# A nanobody against Sphingomonas 4a-hydroxytetrahydrobiopterin dehydratase

The surface that the nanobody covered on 4a-hydroxytetrahydrobiopterin dehydratase from Sphingomonas comprised a stretch of β-sheet, the neighboring loops, and the end of the last helix with its short tail.

Target sequence: MDIPDGWAASADGKAIDKSFAFADFSEAFGFLTRVAMHAEKIDHHPEFTSVWNKVDFRLTSHDASGVTDRDAALARAIDKLAGQ

Starting nanobody: QVQLVESGGGLVQAGGSLRLSCAASRRTSSIQIMAWFRQAPGKEREFVAKINWYRGSTTYGDSVKGRFTISRDKGKNTVYLQMDSLKPEDTAVYYCAATETYLTTNDEDFFDYWGQGTQVTVSS

Predicted starting complex, target first:
Amino acid sequence: MDIPDGWAASADGKAIDKSFAFADFSEAFGFLTRVAMHAEKIDHHPEFTSVWNKVDFRLTSHDASGVTDRDAALARAIDKLAGQ
Amino acid sequence: QVQLVESGGGLVQAGGSLRLSCAASRRTSSIQIMAWFRQAPGKEREFVAKINWYRGSTTYGDSVKGRFTISRDKGKNTVYLQMDSLKPEDTAVYYCAATETYLTTNDEDFFDYWGQGTQVTVSS
């Protein structure tokens, strides 16, 4: 399982995290909305915090008590949607 | 905790070239963006260039576009600023900056780590 570049393992190793900041709330929310639509399509959903122009993600697979290929796939999709 | 150390500043004649380096500490695995800013005496700090640490994509301030090139060497945890066709207006203290957040903006307020700066002086 390859963790995408720029995602960091949580302290307990059970999740991967990444933070994104945009020009304003509208851009951050639009980004988050596109992530939500993708997450629903693949039936794998992130934990997130959205404050003003910043979105913080935490990805984990609760049924596996840790990080799986599904988290890595979602991480790659989030990166692509952010314009990476 | 990321520590940034700039080097390569100095005095150069107009039309000349200079290359700045910024070495980051070994704890750089979380860095997303590295950038250069500059500040001339009596002026506000100005964005010069940034590079996405992982993808290598770059963004430049309008006043330096076409003359300056930012690059990085991930193996050395170092970012560079190649400055060509230097003008007296480029005279400033140049600061290296870094953030652990992916940014779509050039606002200095989103950069978490800053070097002490290195002086570049371009003489006529």

All structures and outcomes described here were computed, and none was measured in an experiment. Each step mutated the best design so far, called the parent, and was judged against it. Residues are numbered sequentially along each chain, without an antibody numbering scheme.

## Step 1: Y102F

The Y102F mutation seemed to hurt predicted binding. It removed a hydroxyl from an aromatic ring in the binder's CDR3. Neither design could be placed reliably on the target, so no contact explained the difference. The starting sequence remained the parent.

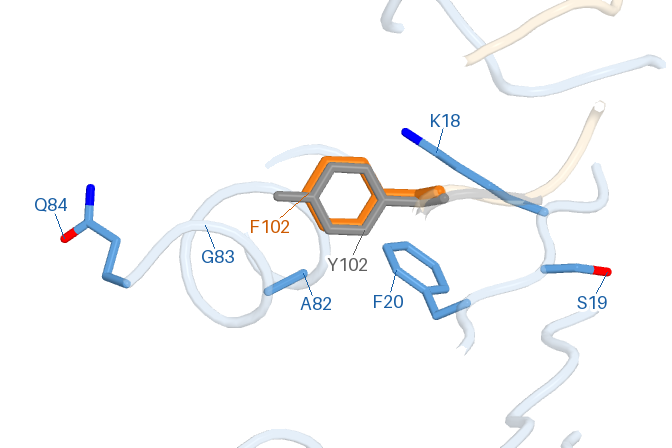
Y102F, with the old side chain in gray, the new one in orange, and target residues including F20, A82 and Q84 in blue. Throughout, dashed lines are the polar contacts of just the one model drawn; the description keeps to bonds found in a majority of the models.

## Step 2: Q32N

The Q32N variant was expected to bind more strongly than the parent. A defined complex now appeared, in which N32 of CDR1 lay against target G6 and hydrogen-bonded to its backbone. Asparagine carries the same amide as glutamine on a shorter arm, which probably suited the close approach that glycine allows. Q32N was carried forward.

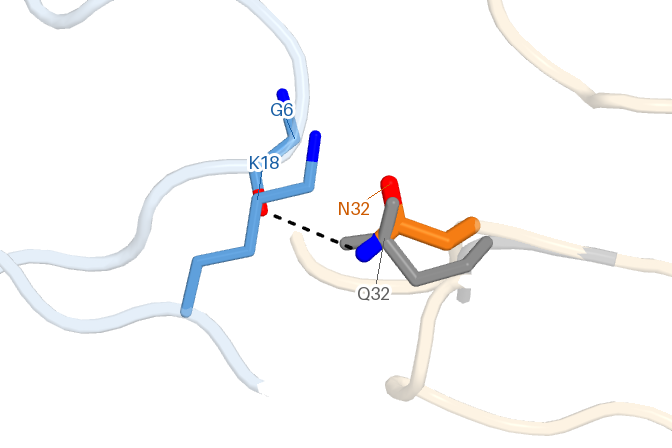
Q32N beside target G6 and K18.

## Step 3: Y54R, R55L and T104F

The prediction for Y54R, R55L and T104F was strongly unfavorable. In the parent's CDR2, Y54 rested on target D5 and G6, and R55 on target Q84. In CDR3, T104 made a main-chain hydrogen bond with target A21 and touched target F22. The variant had no dependable placement and was dropped. The lost ring, the shifted charge or the added bulk could each have been responsible.

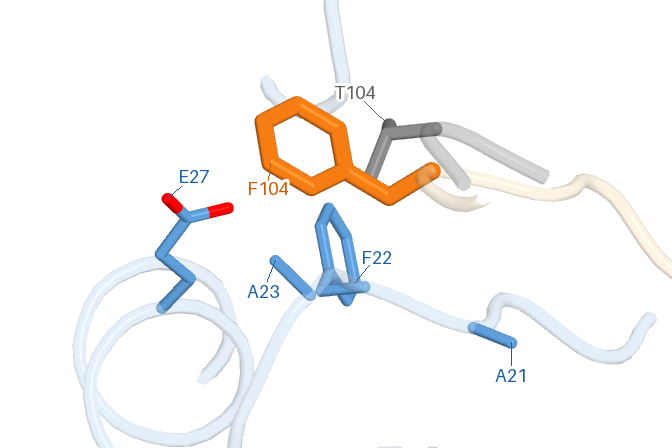
T104F, laid onto the parent's pose, near target A21, F22, A23 and E27.

## Step 4: Y54Q, T101V and F110E

With Y54Q, T101V and F110E, predicted binding fell sharply, and the parent stood. Binder T101 had lain along target S19 and F20, while binder F110 covered target A21. The mutations removed aromatic rings and the threonine hydroxyl, and no clear complex remained. Glutamate was plausibly a poor partner for the alanine methyl group, although its effect was not isolated.

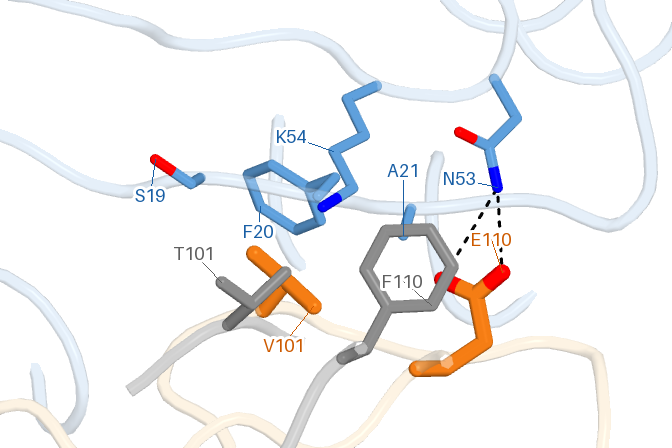
T101V and F110E with target S19, F20, A21, N53 and K54.

## Step 5: Y54F, Y102N and L103W

Y54F, Y102N and L103W appeared to hurt modelled binding badly and were discarded. The backbone of binder Y102 had hydrogen-bonded to those of target S19 and A21, much as β-strands pair, while the residue packed against target F20, A82 and Q84. Binder L103 only grazed target A21. The variant's placement was uncertain, perhaps because asparagine could not replace the ring's broad surface.

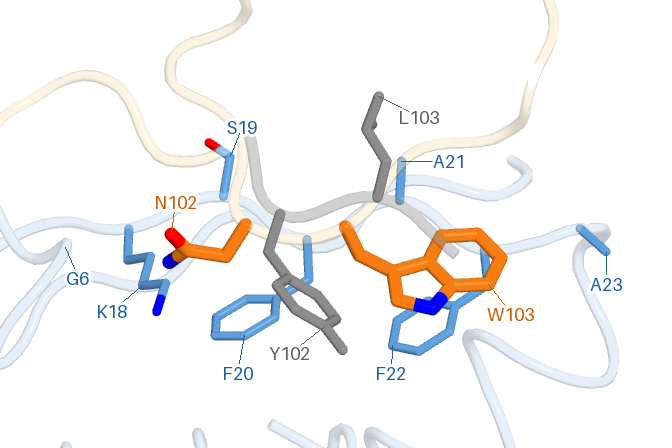
Y102N and L103W, laid onto the parent's pose, along target K18 to A23.

## Step 6: S30D, Y54S and R55Q

The S30D, Y54S and R55Q variant was expected to bind far more weakly than the parent and was set aside. Binder S30, which had touched target A8, gained a negative charge, while CDR2 lost its ring beside target D5 and its positive charge beside target Q84. No settled complex emerged, possibly through both poorer packing and repulsion from the target's acidic groups.

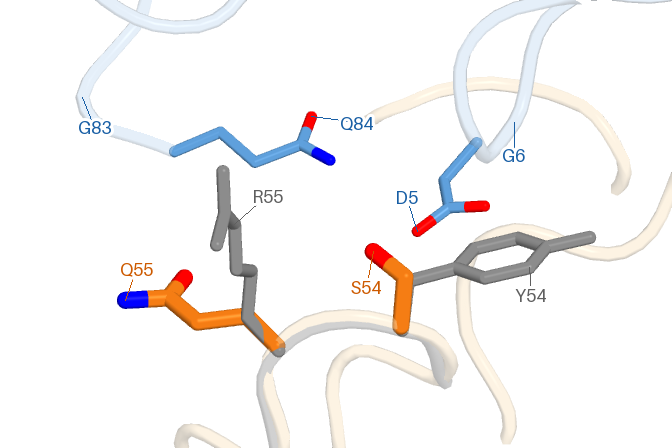
R55Q and Y54S, laid onto the parent's pose, with target D5, G6, G83 and Q84.

## Step 7: Y102F

Y102F was evaluated again, now alongside binder N32, and the computed verdict was strongly unfavorable. Phenylalanine could in principle have kept the backbone pairing with target S19 and A21 and the packing against target F20, yet the complex became ill-defined. The parent's contacts did not explain so large a cost for a hydroxyl. The parent was retained.

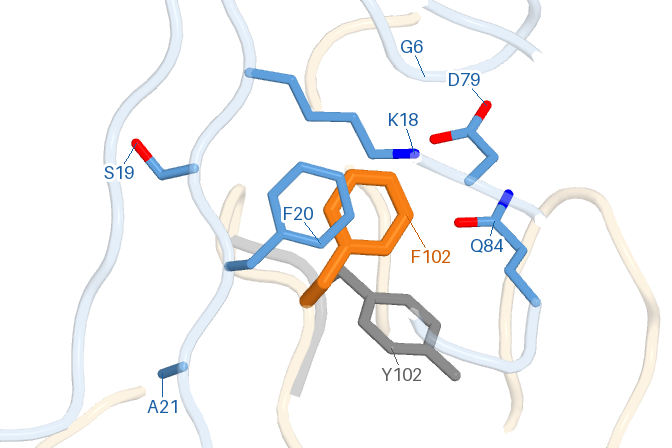
Y102F, laid onto the parent's pose, near target S19, F20, A21, D79 and Q84.

## Step 8: R55K, Y102F and T104K

With R55K, Y102F and T104K, predicted binding went up, and all three were carried forward. Binder K55 still met target Q84. Binder F102 kept the tyrosine's backbone pairing and its contacts with target F20, A82 and Q84, and binder K104 stayed bonded to target A21 and against target F22.

The unchanged contacts did not explain the gain. Since Y102F alone had fared badly, one or both lysines apparently offset or altered its effect.

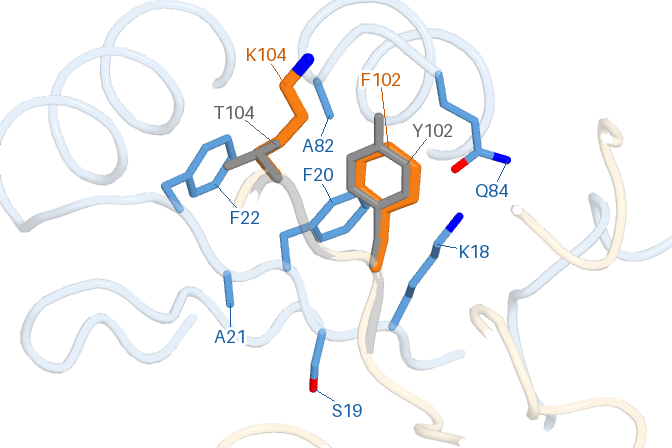
Y102F and T104K with target K18 to F22, A82 and Q84.

## Step 9: N32G, Y54V and L103K

N32G, Y54V and L103K seemed very damaging to predicted binding and were not kept. Glycine removed the binder's amide beside target G6, valine replaced the ring on the same target loop, and lysine brought a charge near target A21. The nanobody lost its defined position, perhaps because both CDR1 and CDR2 had loosened their hold on that loop.

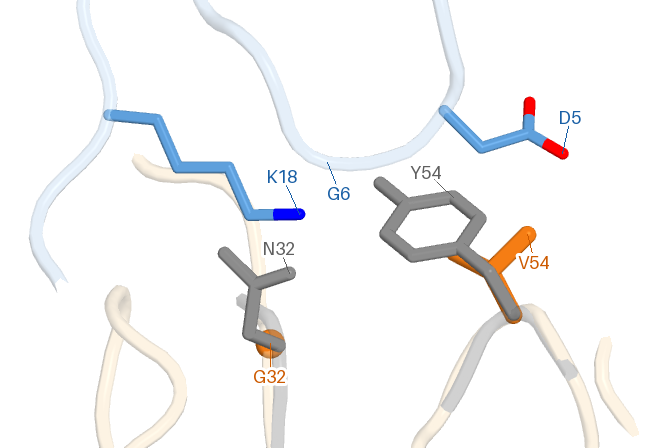
Y54V and N32G, laid onto the parent's pose, with target D5, G6 and K18.

## Step 10: T101S, F102N and L103Y

For T101S, F102N and L103Y, expected binding was much weaker than the parent's. These consecutive binder residues had run along target S19 to A21, with F102 also reaching target A82 and Q84. The variant could not be placed with confidence and was rejected. Lost nonpolar surface at binder positions 101 and 102 was one plausible cause.

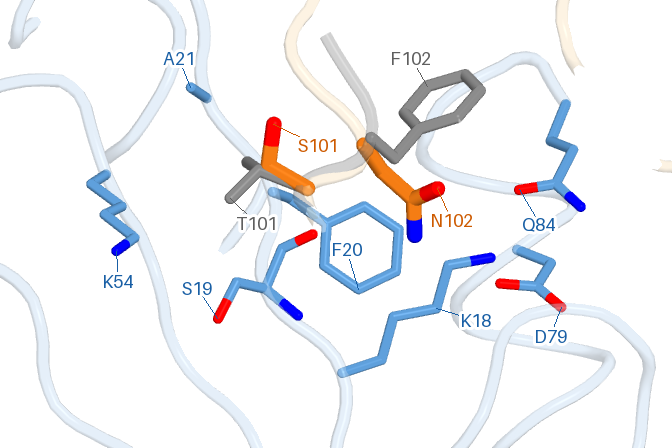
F102N and T101S, laid onto the parent's pose, near target S19, F20, A21 and Q84.

## Step 11: F110L

The prediction for F110L was neutral. Binder F110 had contacted target A21, N53 and K54, whereas leucine reached only A21. This suggested that nonpolar cover for the alanine was enough and that the ring's further reach added little. With no clear gain, the parent kept F110.

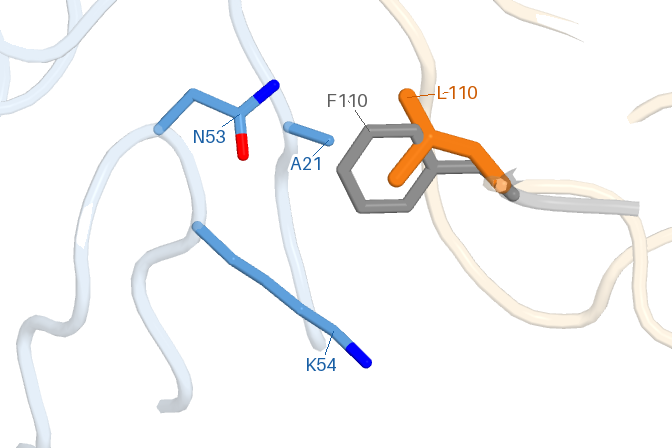
F110L beside target A21, N53 and K54.

## Step 12: S29T, N52R and T101S

Modelled binding dropped steeply with S29T, N52R and T101S, and the parent stood. Binder S29 and N52 had only brushed target G6 and Q84, respectively, while binder T101 lay against target S19 to A21. No reliable complex remained. Arginine may have crowded the target's tail, or serine may have lacked a useful methyl group.

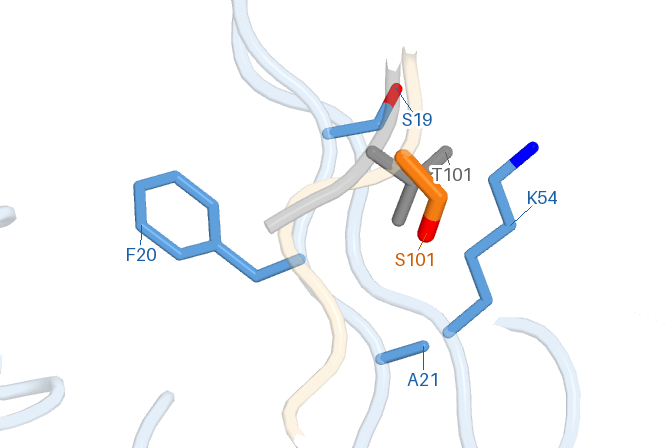
T101S, laid onto the parent's pose, with target S19, F20, A21 and K54.

## Step 13: K55M

K55M appeared to hurt predicted binding severely and was discarded. Binder K55 had rested against Q84, the target's C-terminal residue, and methionine, similar in length but uncharged, left the complex unresolved. A positive charge probably mattered here, perhaps by attracting the terminal carboxylate. That reading fitted the tolerance of arginine and lysine, and the poor showing of the variants carrying leucine or glutamine.

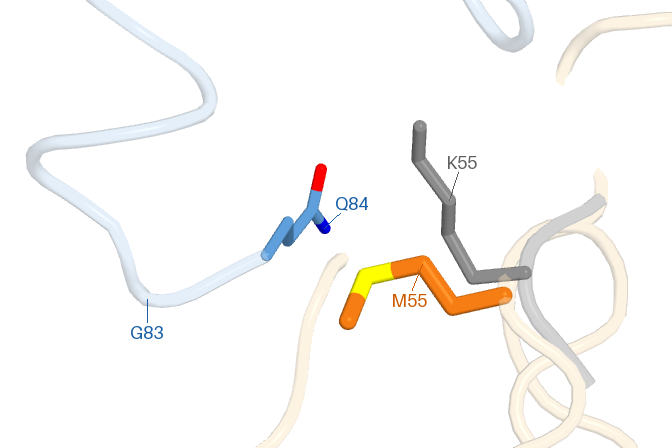
K55M beside target G83 and Q84.

## Step 14: T99S

The T99S variant was expected to bind far more strongly than the parent, and it became the new parent. Neither threonine nor serine at this CDR3 position made a lasting contact with the target, so the interface did not explain the gain. Removing a β-branch near the base of the loop may have helped CDR3 adopt its pairing conformation.

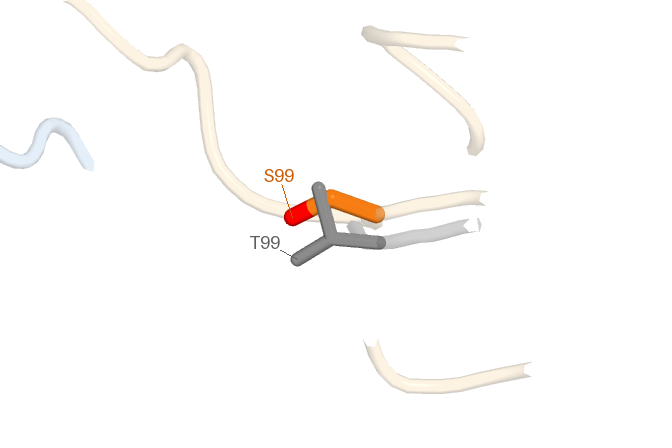
T99S, with no target residue near enough to be drawn.

## Step 15: T101K, K104R and F110W

The computed verdict on T101K, K104R and F110W was strongly unfavorable, and none was kept. All three binder positions had contacted target A21, and each received a larger side chain. The variant found no convincing placement, which suggested crowding along the target strand without showing which mutation caused it.

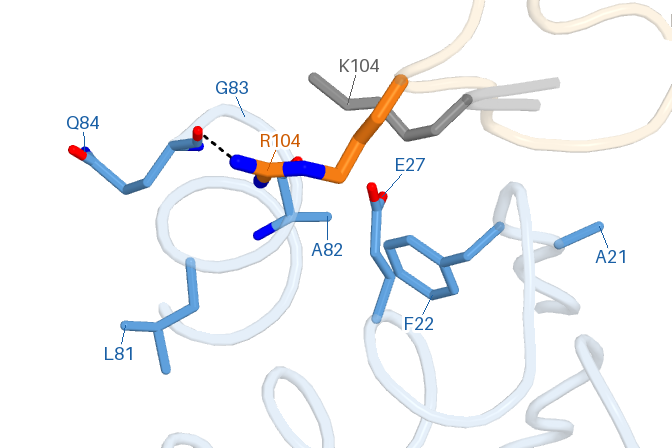
K104R with target A21, F22, E27 and L81 to Q84.

## Step 16: N32F, N52L and F102K

With N32F, N52L and F102K, predicted binding went far down, and the parent was retained. The binder lost its amides beside target G6 and Q84, and a charged chain replaced the ring against target F20 and A82. The complex was no longer well defined. Losing the hydrogen bond to target G6 and desolvating a lysine were both plausible costs.

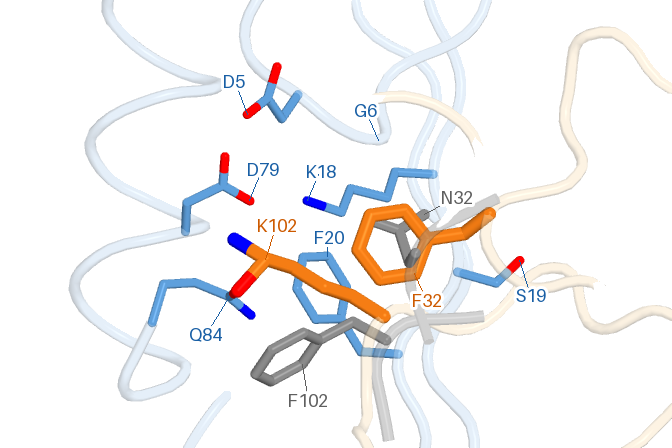
F102K and N32F with target D5, G6, K18, F20 and Q84.

## Step 17: Y54Q, F102G and K104R

Y54Q, F102G and K104R seemed to do great harm to modelled binding and were dropped. The binder gave up its rings against target D5 and G6 and against target F20, and its position became uncertain. Glycine may also have made the paired CDR3 backbone too flexible. K104R preserved the charge, but its own effect could not be separated.

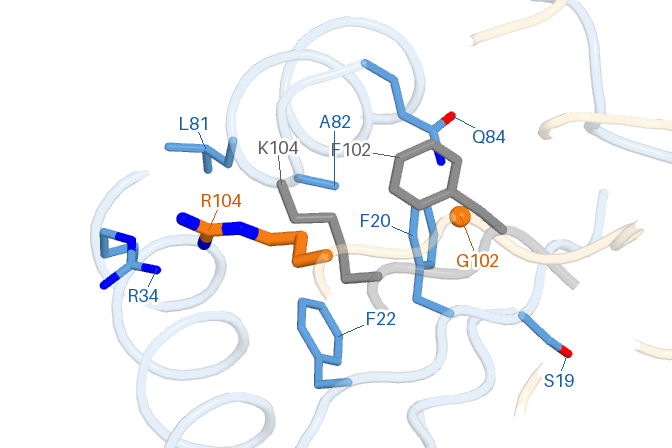
F102G and K104R near target S19, F20, F22, A82 and Q84.

## Step 18: S29D, E100R and D109S

For S29D, E100R and D109S, binding was expected to be stronger than the parent's, and all three were carried forward. Binder position 29 lost its faint touch on target G6, and positions 100 and 109 had no persistent target contact before or after. Direct contacts therefore gave no explanation. A more positive CDR3 may have changed the loop's shape or its long-range attraction to the target.

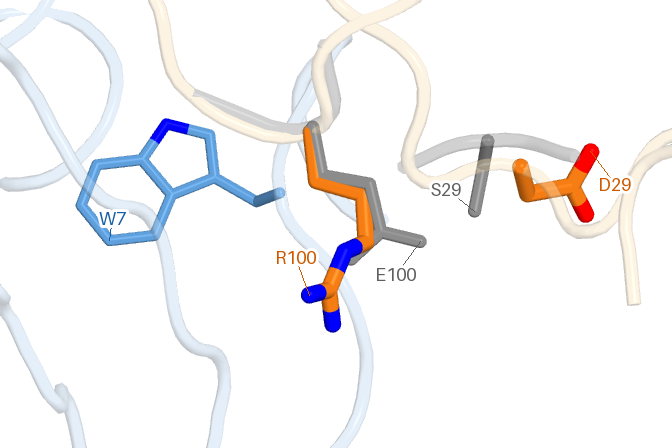
S29D and E100R with target W7.

## Step 19: Y54F, K104P and T105I

The prediction for Y54F, K104P and T105I was strongly unfavorable, and the parent stood. Binder K104 had paired through its backbone with target A21, and binder T105 had lain against target A21 and F22. No trustworthy complex remained. Proline lacks an amide hydrogen and may have broken the pairing, though the bulkier isoleucine or the hydroxyl lost near target D5 could also have contributed.

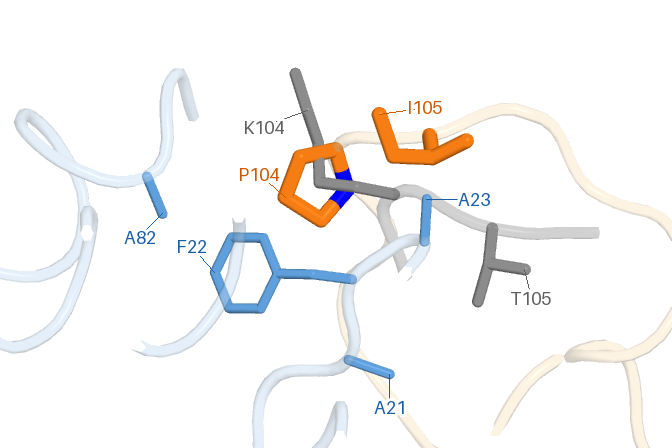
K104P and T105I with target A21, F22, A23 and A82.

## The resulting design

The best design came from step 18 and was predicted to bind far better than the start, with a confidently modelled interface. It carried S29D, Q32N, R55K, T99S, E100R, Y102F, T104K and D109S.

Final sequence: QVQLVESGGGLVQAGGSLRLSCAASRRTDSINIMAWFRQAPGKEREFVAKINWYKGSTTYGDSVKGRFTISRDKGKNTVYLQMDSLKPEDTAVYYCAASRTFLKTNDESFFDYWGQGTQVTVSS

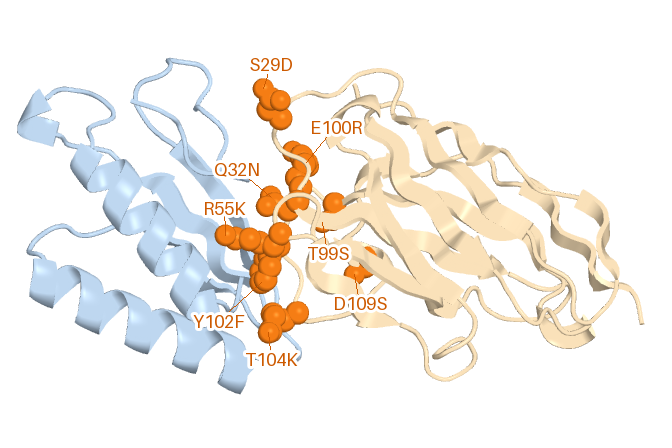
The whole final complex, with the target in pale blue, the binder in pale orange and the side chains that differ from the start as orange spheres.

## What this target wanted from a binder

The predictions favored a CDR3 that ran along the target strand, with the backbone of binder position 102 bonded to target S19 and A21, and that of position 104 to A21. They favored an aromatic ring at 102 against target F20, A82 and Q84, although phenylalanine succeeded only together with binder K55 and K104. Compact threonines at binder positions 101 and 105 flanked this pairing, and either phenylalanine or leucine served at 110.

Around that core, the favored binder had a short amide at 32, finally hydrogen-bonded to target G6 and K18, a tyrosine at 54 over target D5 and G6, and a positive side chain at 55 beside target Q84. Binder residues outside the interface also counted, most clearly serine at 99, and D29, R100 and S109 as a group.

The predictions disfavored removing the charge at binder position 55. They also went against variants that replaced binder Y54, removed the ring at 102, enlarged several side chains around target A21 or put proline at 104, though those mutations were only ever tested in combination with others.